Interviewer: The starting design is a 74-residue minibinder against precorrin-2 dehydrogenase from Lactobacillales.

The target sequence is: MKNPYPVVLNLANRPVLVVGGGRIAARKIQALLEANAKVTVISPSLSRKIDPKKVHWISREYLSNDLTGYSLIFAATGDLLVNRQVTEDAQDNQWVNDISNKYDSNFFNVAVVRHEDYVIGISTTGKSPSAAKKLKERIQAWLVKGN

The starting binder is: PPRRLTPADRERLEAAMAEFAELFGWTADDADDLLDEDVAEFLQWARQRYGDLPSDESQRYLDRVRDIMREVLR

The predicted pose of the binder on its target:
């Protein structure tokens, strides 16, 4: 991604699709629920880390027509082929994040520092996730120390 | 019969787990409650990413991989 455009999304009551229900998906689902999104999960099973009462769970494997009606989609399975199929099925008006393949994603989540009323996003645009994580930790430490 | 876990397979699994943990944000806190389905999810990813890994599904193999995952996370 050469010239990224950073945004803050209001996901309250917005439909969001997550393909995958394992432990990989659970962290993403938790973050989306904290943002008050209406989360639908397509997966044959759910990790015990995912509360089935908090999501709309479709208990089966992903099918190519499942993206209909969603603008924001996360491909979050442990199966790279399924994740790729989700990105290939997406229309131009849909935003897909494949958490397993930065090259197939047309948007990325960022490393996030939350402090008081601030939200700080840190991105290397997929070039170095480890560098983004390290900078996140340094900023967190600096904010705690300076409080 | 499934292929035995060689030193090279172990080394690849260790590298795979290190990459997996960095990519998906797993930490030492995740090491304590790894279920069979968590090991299977990692193995599915690792086999596609790191090729030439055993395709064993036995409980003995899952337990050995779980131990490797714990060692890397801790």
């Amino acid at each position: 991604m050469k010239n990224p455009y950073p945004v803050v999304l209001n996901l309250a009551n917005r439909p969001v699709l997550v393909v995958g229900g394992g432990r990989i998906a659970a962290r993403k689902i938790q973050a989306l629920l904290e943002a008050n999104a209406k989360v639908t999960v397509i997966s044959p099973s759910l990790s015990r880390k995912i509360d089935p009462k908090k999501v709309h769970w479709i208990s089966r494997e992903y099918l190519s027509n499942d993206l209909t009606g969603y603008s924001l989609i996360f491909a979050a399975t442990g199966d790279l082929l399924v994740n790729r199929q989700v990105t290939e099925d997406a229309q131009d008006n849909q935003w897909v994040n494949d958490i397993s393949n930065k090259y197939d994603s047309n948007f990325f989540n960022v490393a996030v520092v939350r402090h008081e009323d601030y939200v700080i996003g840190i991105s290397t645009t997929g070039k170095s996730p480890s560098a983004a994580k390290k900078l996140k930790e340094r900023i967190q430490a600096w904010l705690v120390k300076g409080n | 019969p499934p292929r035995r876990l060689t030193p090279a397979d172990r080394e690849r699994l260790e590298a795979a787990m290190a990459e997996f943990a960095e990519l998906f944000g797993w930490t030492a806190d995740d090491a304590d409650d790894l279920l069979d389905e968590d090991v299977a999810e990692f193995l599915q990813w690792a086999r596609q990413r790191y090729g030439d890994l055993p395709s064993d599904e036995s409980q003995r193999y899952l337990d050995r991989v779980r131990d490797i995952m714990r060692e890397v996370l801790r």

How does it sit?

Designer: All structures and binding effects here are computed, not measured. The binder's first helix lays Phe20 and Phe24 against target Ile24. In the following loop, binder Trp26, Asp30 and Asp33 gather around target Arg23. From the second helix, binder Asp38 also meets that arginine, Glu41 hydrogen-bonds to the nearby target backbone, and Gln44, Trp45 and Gln48 cover the target's Gly78 to Leu80 stretch. This design is our reference until a better one replaces it.

Interviewer: What happens when binder Phe24 goes to Glu?

Designer: That is predicted to be very harmful. The ring rests against target Ile24, Ile99 and Ser100, and with glutamate no reliable complex emerges. A charge probably suits this largely nonpolar patch badly.

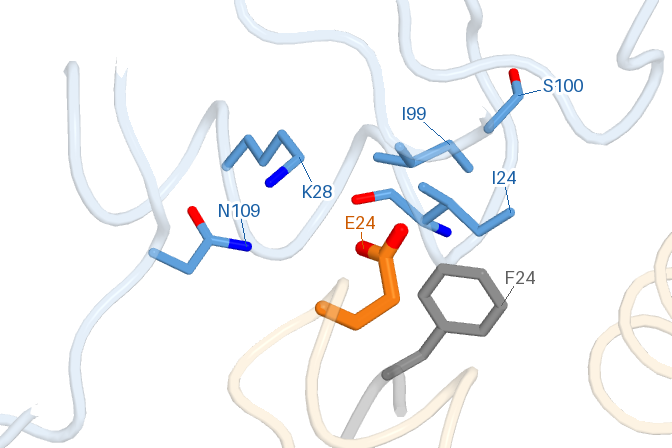
Binder Phe24 to Glu, with the old side chain gray, the new one orange, and target residues including Ile24, Ile99 and Ser100 blue. These views use one predicted model apiece and draw its polar contacts as dashes; some don't hold up in repeat predictions, and the text doesn't count them.

Interviewer: And Asp33 to Ala with Asp38 to Ile?

Designer: The result is a far poorer predicted binder, with no dependable placement. Both aspartates form salt bridges with target Arg23, and Asp33 also pairs with target Lys49. Losing acids beside this basic patch is the likely cost, though their shares cannot be separated.

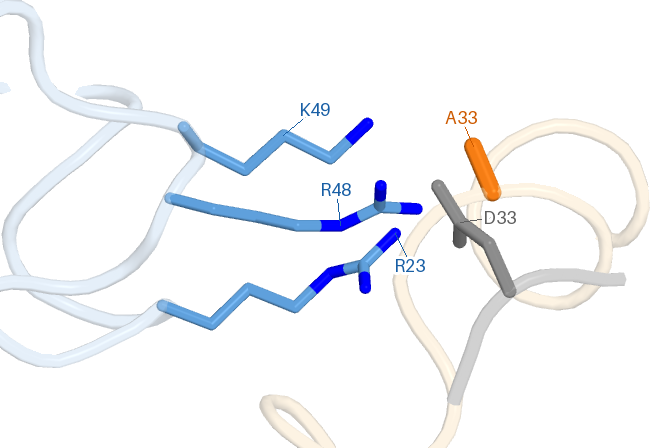
Binder Asp33 to Ala, overlaid on the reference pose, near target Arg23, Arg48 and Lys49.

Interviewer: What about Phe20 to Tyr and Gly25 to Ser?

Designer: Together they are predicted to be harmful, and the docking becomes uncertain. Phe20 touches target Ile24, while the Gly25 backbone hydrogen-bonds to target Arg27. The ring's added hydroxyl may suit its surroundings poorly, or serine may disturb the loop.

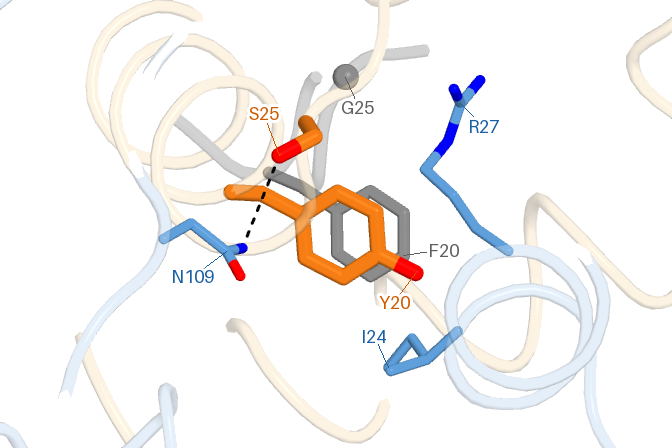
Binder Gly25 to Ser and Phe20 to Tyr, with target Ile24, Arg27 and Asn109.

Interviewer: How does Phe24 to Leu with Glu41 to Gln fare?

Designer: It is a much poorer predicted binder, without a convincing pose. Leucine offers target Ile24 less surface than the ring does. Glu41 hydrogen-bonds to the backbone of target Arg23 and Ile24 at the start of a helix, where exposed amide groups generally favor a negative charge. Either loss could matter.

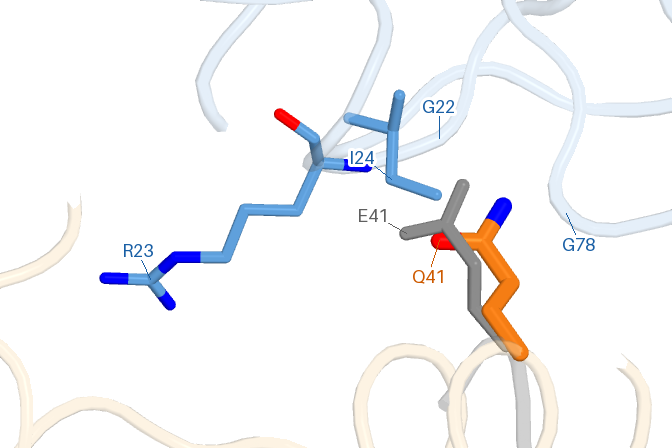
Binder Glu41 to Gln, overlaid on the reference pose, beside target Gly22, Arg23 and Ile24.

Interviewer: Gln44 to Ser and Gln48 to Thr?

Designer: This step is predicted to be harmful. Gln44 lies against target Gly78 and Asp79, and Gln48 hydrogen-bonds to target Asp79 and the Leu80 backbone. The shorter side chains may together cover too little of that stretch, but the variant cannot be placed with confidence.

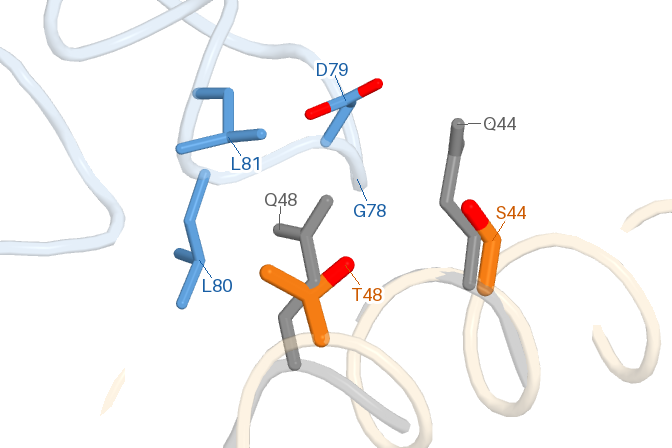
Binder Gln48 to Thr and Gln44 to Ser, with target Gly78, Asp79 and Leu80.

Interviewer: What comes of Glu22 to Ala with Glu41 to Asp?

Designer: A far poorer predicted binder, whose position is unresolved. Alanine cannot make binder Glu22's side-chain hydrogen bonds to target Ser130. Aspartate keeps the charge at position 41 but is a carbon shorter, so it may not reach the target backbone.

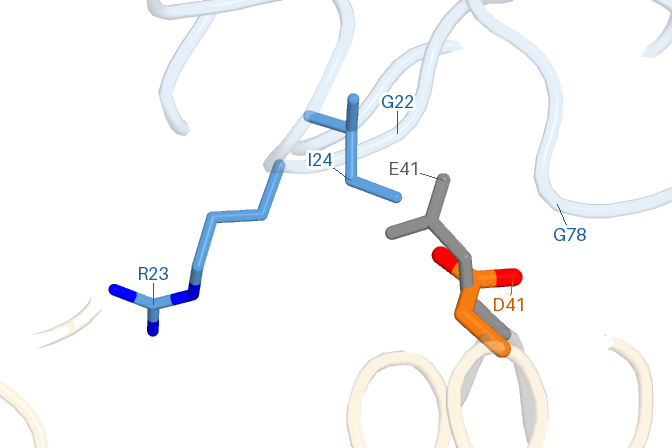
Binder Glu41 to Asp, near target Gly22, Arg23 and Ile24.

Interviewer: And Gln48 to Ser with Tyr61 to Leu?

Designer: The pair is predicted to be harmless but no improvement, so the reference stays. Ser48 still touches target Leu80 while giving up glutamine's hydrogen bonds, which suggests those bonds are dispensable. Position 61, in the binder's third helix, has no lasting target contact either way.

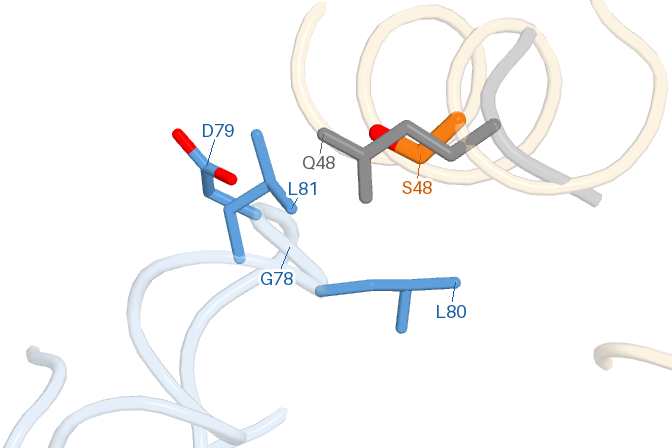
Binder Gln48 to Ser, beside target Asp79, Leu80 and Leu81.

Interviewer: What does Glu41 to Met do?

Designer: On its own, it is predicted to be very harmful, leaving no trustworthy pose. Methionine has the length but lacks the carboxylate that bonds to the backbone of target Arg23 and Ile24. Those hydrogen bonds therefore look like an anchor.

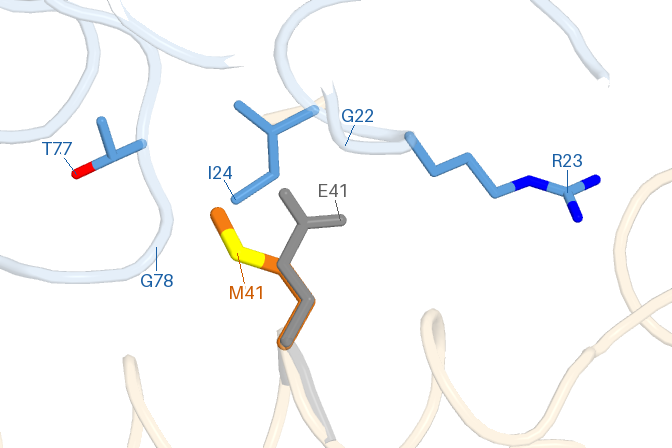
Binder Glu41 to Met, overlaid on the reference pose, with target Gly22, Arg23 and Ile24.

Interviewer: How about Glu22 to Leu?

Designer: That substitution is predicted to be harmless, about level with the reference, and is not kept. The hydrogen bonds to target Ser130 disappear, while binder Leu23 settles against target Ser100. Either those bonds contribute little or the new contact offsets them.

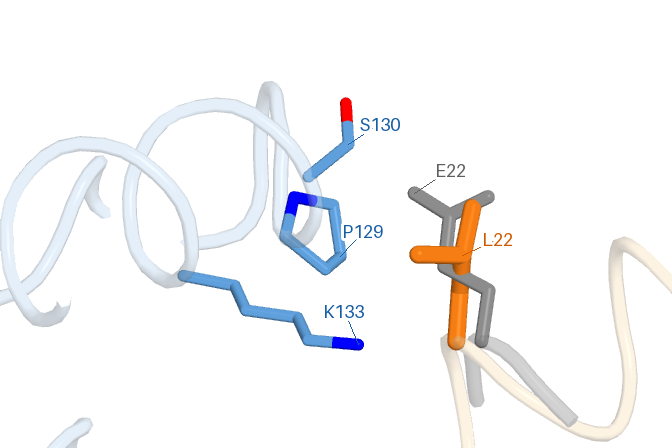
Binder Glu22 to Leu, near target Pro129, Ser130 and Lys133.

Interviewer: Glu41 to Met together with Gln44 to Gly?

Designer: This is a much poorer predicted binder, with no clear docking. Glycine removes the side chain lying on target Gly78 and Asp79 and may loosen the binder's helix. Since Met41 is already so costly alone, glycine's own effect is unknown.

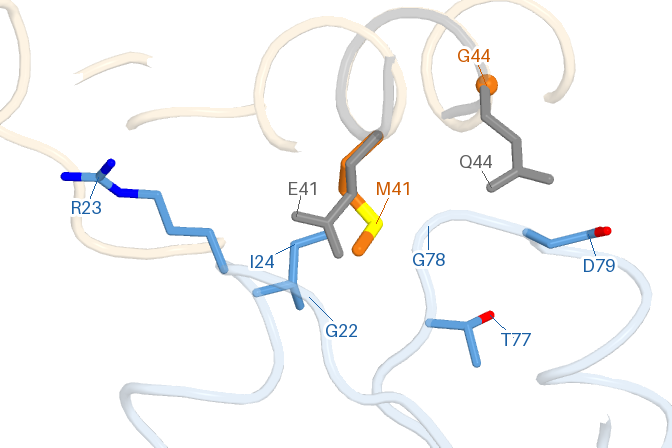
Binder Glu41 to Met and Gln44 to Gly, overlaid on the reference pose, with target Arg23, Ile24, Gly78 and Asp79.

Interviewer: What about Leu34 to Phe and Glu41 to Asn?

Designer: They are predicted to be very harmful, and the complex is uncertain. Binder Leu34, in the loop, only grazes target Arg23. Asparagine, shorter and neutral, probably cannot replace Glu41's bonds to the target backbone, though the new ring may contribute too.

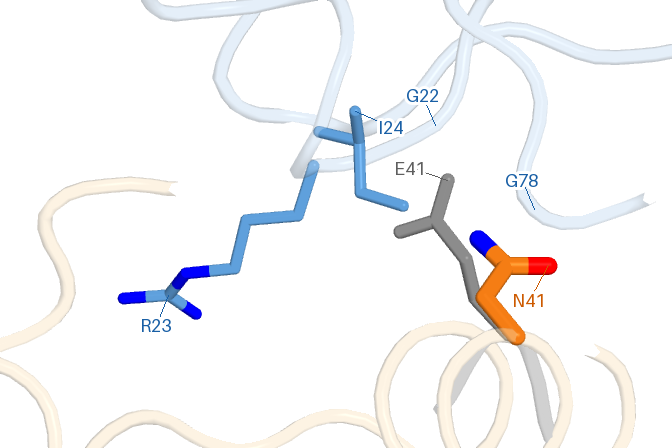
Binder Glu41 to Asn, overlaid on the reference pose, near target Gly22, Arg23 and Ile24.

Interviewer: And Leu23 to Ile with Leu35 to Gly?

Designer: That gives a better predicted binder, which becomes the reference. Binder position 23 brushes target Ile99 and Ser100 before and after, while Gly35 gives up most of leucine's contact with target Arg48. Glycine might let nearby acids approach that arginine, but neither substitution is tested alone.

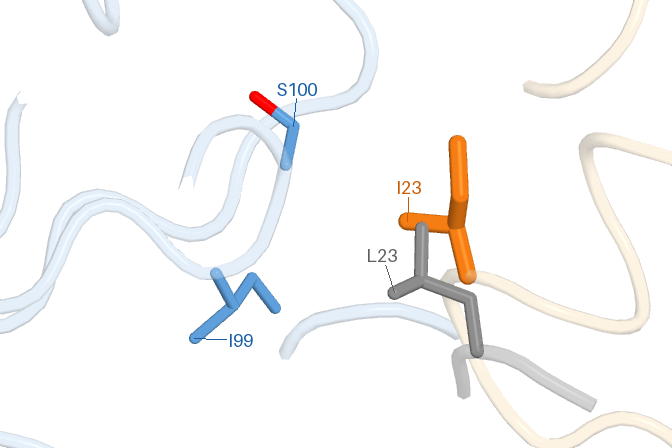
Binder Leu23 to Ile, beside target Ile99 and Ser100.

Interviewer: How do Phe24 to Met and Gln44 to Phe fare?

Designer: The combination is predicted to be very harmful and yields no reliable placement. Flexible methionine may fit target Ile24 and Ile99 less well than a flat ring, and Phe44 would put nonpolar bulk beside target Asp79.

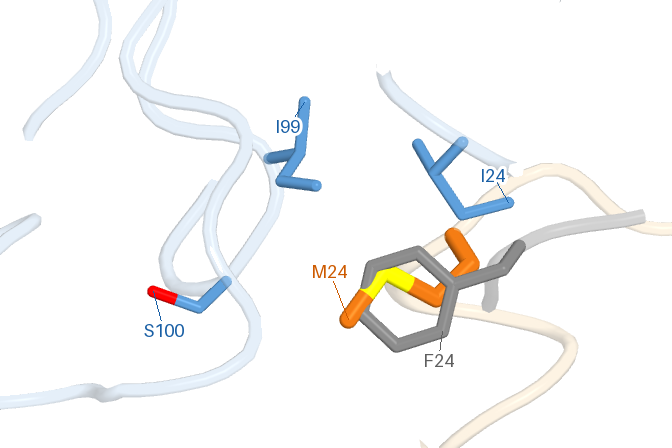
Binder Phe24 to Met, with target Ile24, Ile99 and Ser100.

Interviewer: What does Ser55 to Glu do?

Designer: It is predicted to be helpful and joins the reference. This binder loop position makes no persistent target contact with either side chain, so contacts do not explain the gain. Extra negative charge might complement the target's basic site from a distance.

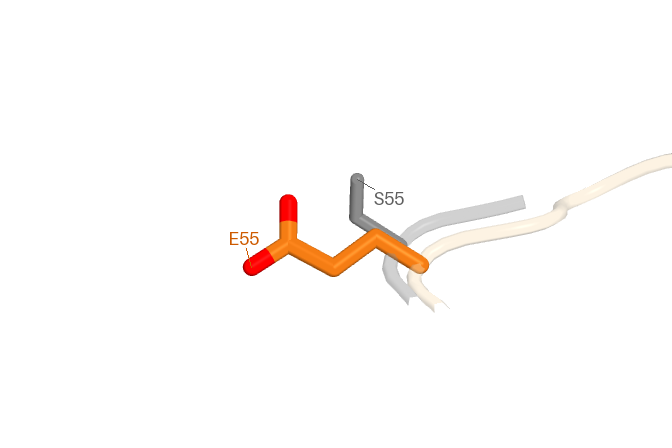
Binder Ser55 to Glu, with no target residue close enough to draw.

Interviewer: Phe20 to Met with Trp45 to Tyr?

Designer: The variant is a far poorer predicted binder. Met20 still meets target Ile24, and Tyr45 still meets target Leu80, but tryptophan's packing and backbone hydrogen bond with target Gly78 are gone. Binder Gln44 also loses a hydrogen bond it makes to target Asp79 in the reference, while binder Leu34 gains contact with target Arg23. The smaller ring may seat the second helix less well, although Met20 could share the blame.

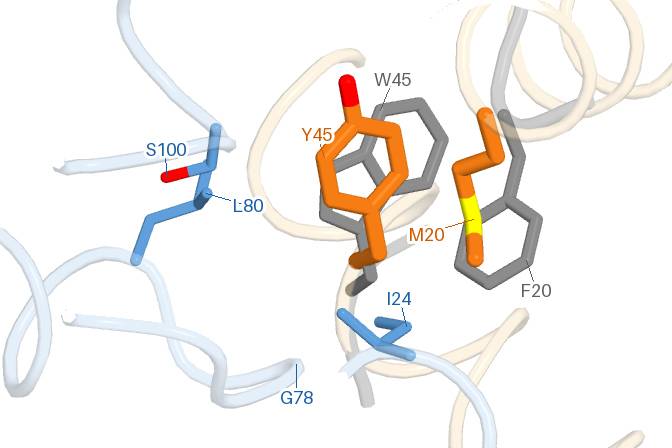
Binder Trp45 to Tyr and Phe20 to Met, with target Ile24, Gly78 and Leu80.

Interviewer: What comes of Asp38 to Gln and Glu41 to Val?

Designer: This step is predicted to be very harmful, with no credible pose. In the reference, Asp38 forms salt bridges with target Arg23 and Arg48, which neutral glutamine cannot keep. Valine's side chain likewise cannot hydrogen-bond to the target backbone.

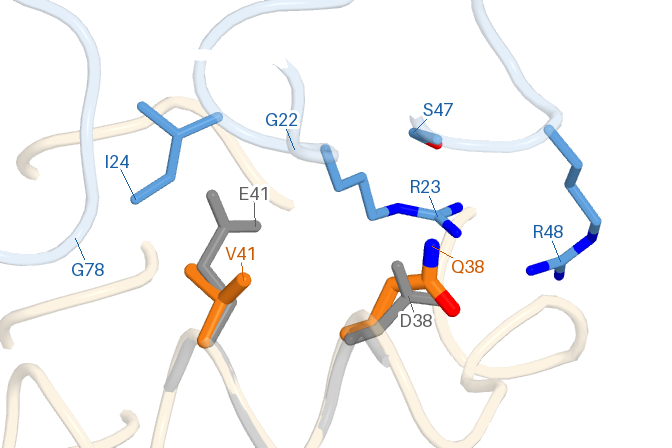
Binder Glu41 to Val and Asp38 to Gln, overlaid on the reference pose, with target Arg23, Ile24 and Arg48.

Interviewer: And Phe24 to Ser with Glu37 to Tyr?

Designer: That is a much poorer predicted binder, and its placement is doubtful. Serine is probably too small and polar for the patch around target Ile24. Tyrosine removes a second-helix acid that forms a salt bridge with target Arg48 and hydrogen-bonds to its backbone.

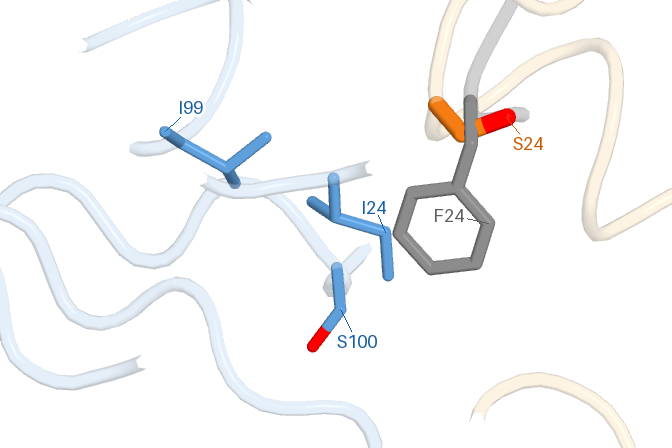
Binder Phe24 to Ser, near target Ile24, Ile99 and Ser100.

Interviewer: How about Arg3 to Asp and Gly25 to Glu?

Designer: The pair is predicted to be very helpful and is carried forward. Binder position 3 has no steady partner on the target, and Glu25 keeps glycine's backbone hydrogen bond to target Arg27, so contacts leave the gain unexplained. Both substitutions make the binder more negative, which may suit this basic site.

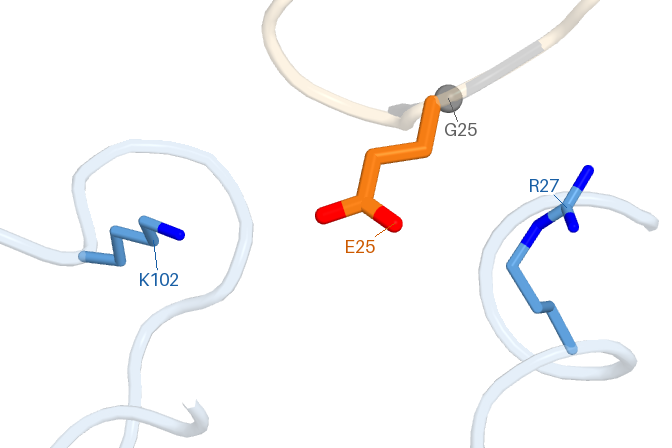
Binder Gly25 to Glu, with target Arg27 and Lys102.

Interviewer: Which design is best overall?

Designer: The one carrying Arg3 to Asp, Leu23 to Ile, Gly25 to Glu, Leu35 to Gly and Ser55 to Glu. It is a far better predicted binder than the start, with a confidently modelled interface.

Its sequence is: PPDRLTPADRERLEAAMAEFAEIFEWTADDADDLGDEDVAEFLQWARQRYGDLPEDESQRYLDRVRDIMREVLR

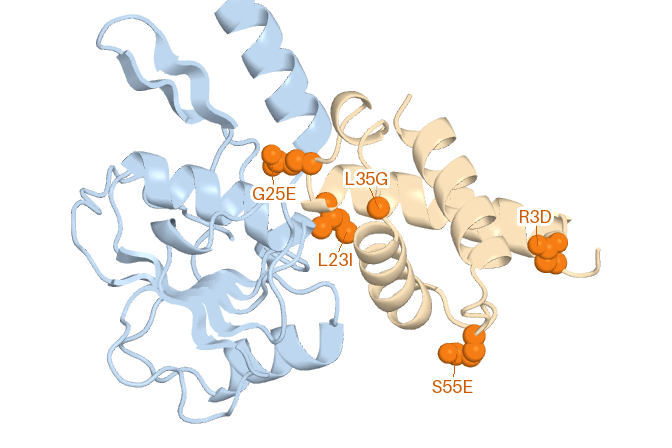
The whole final complex, with the target pale blue, the binder pale orange, and side chains that differ from the start as orange spheres.

Interviewer: What does this target want from a binder?

Designer: The predictions favor glutamate at binder position 41, bonded to the backbone of target Arg23 and Ile24, and phenylalanine at binder position 24, against target Ile24, Ile99 and Ser100. Single substitutions support both, and every variant replacing either fares far worse, even with similar side chains.

They also favor acids at binder positions 30, 33, 37 and 38, facing the patch of target Arg23, Arg27, Arg48 and Lys49, along with binder Phe20 on target Ile24, and binder Gln44 and Trp45 around target Gly78. That evidence comes from paired substitutions, or for Asp30 from contacts alone. Binder positions 22 and 48 appear more tolerant, and added negative charge outside the core contacts seems welcome. Avoid neutralizing the interface acids, shortening Glu41, or trading the aromatic residues for smaller or more polar ones.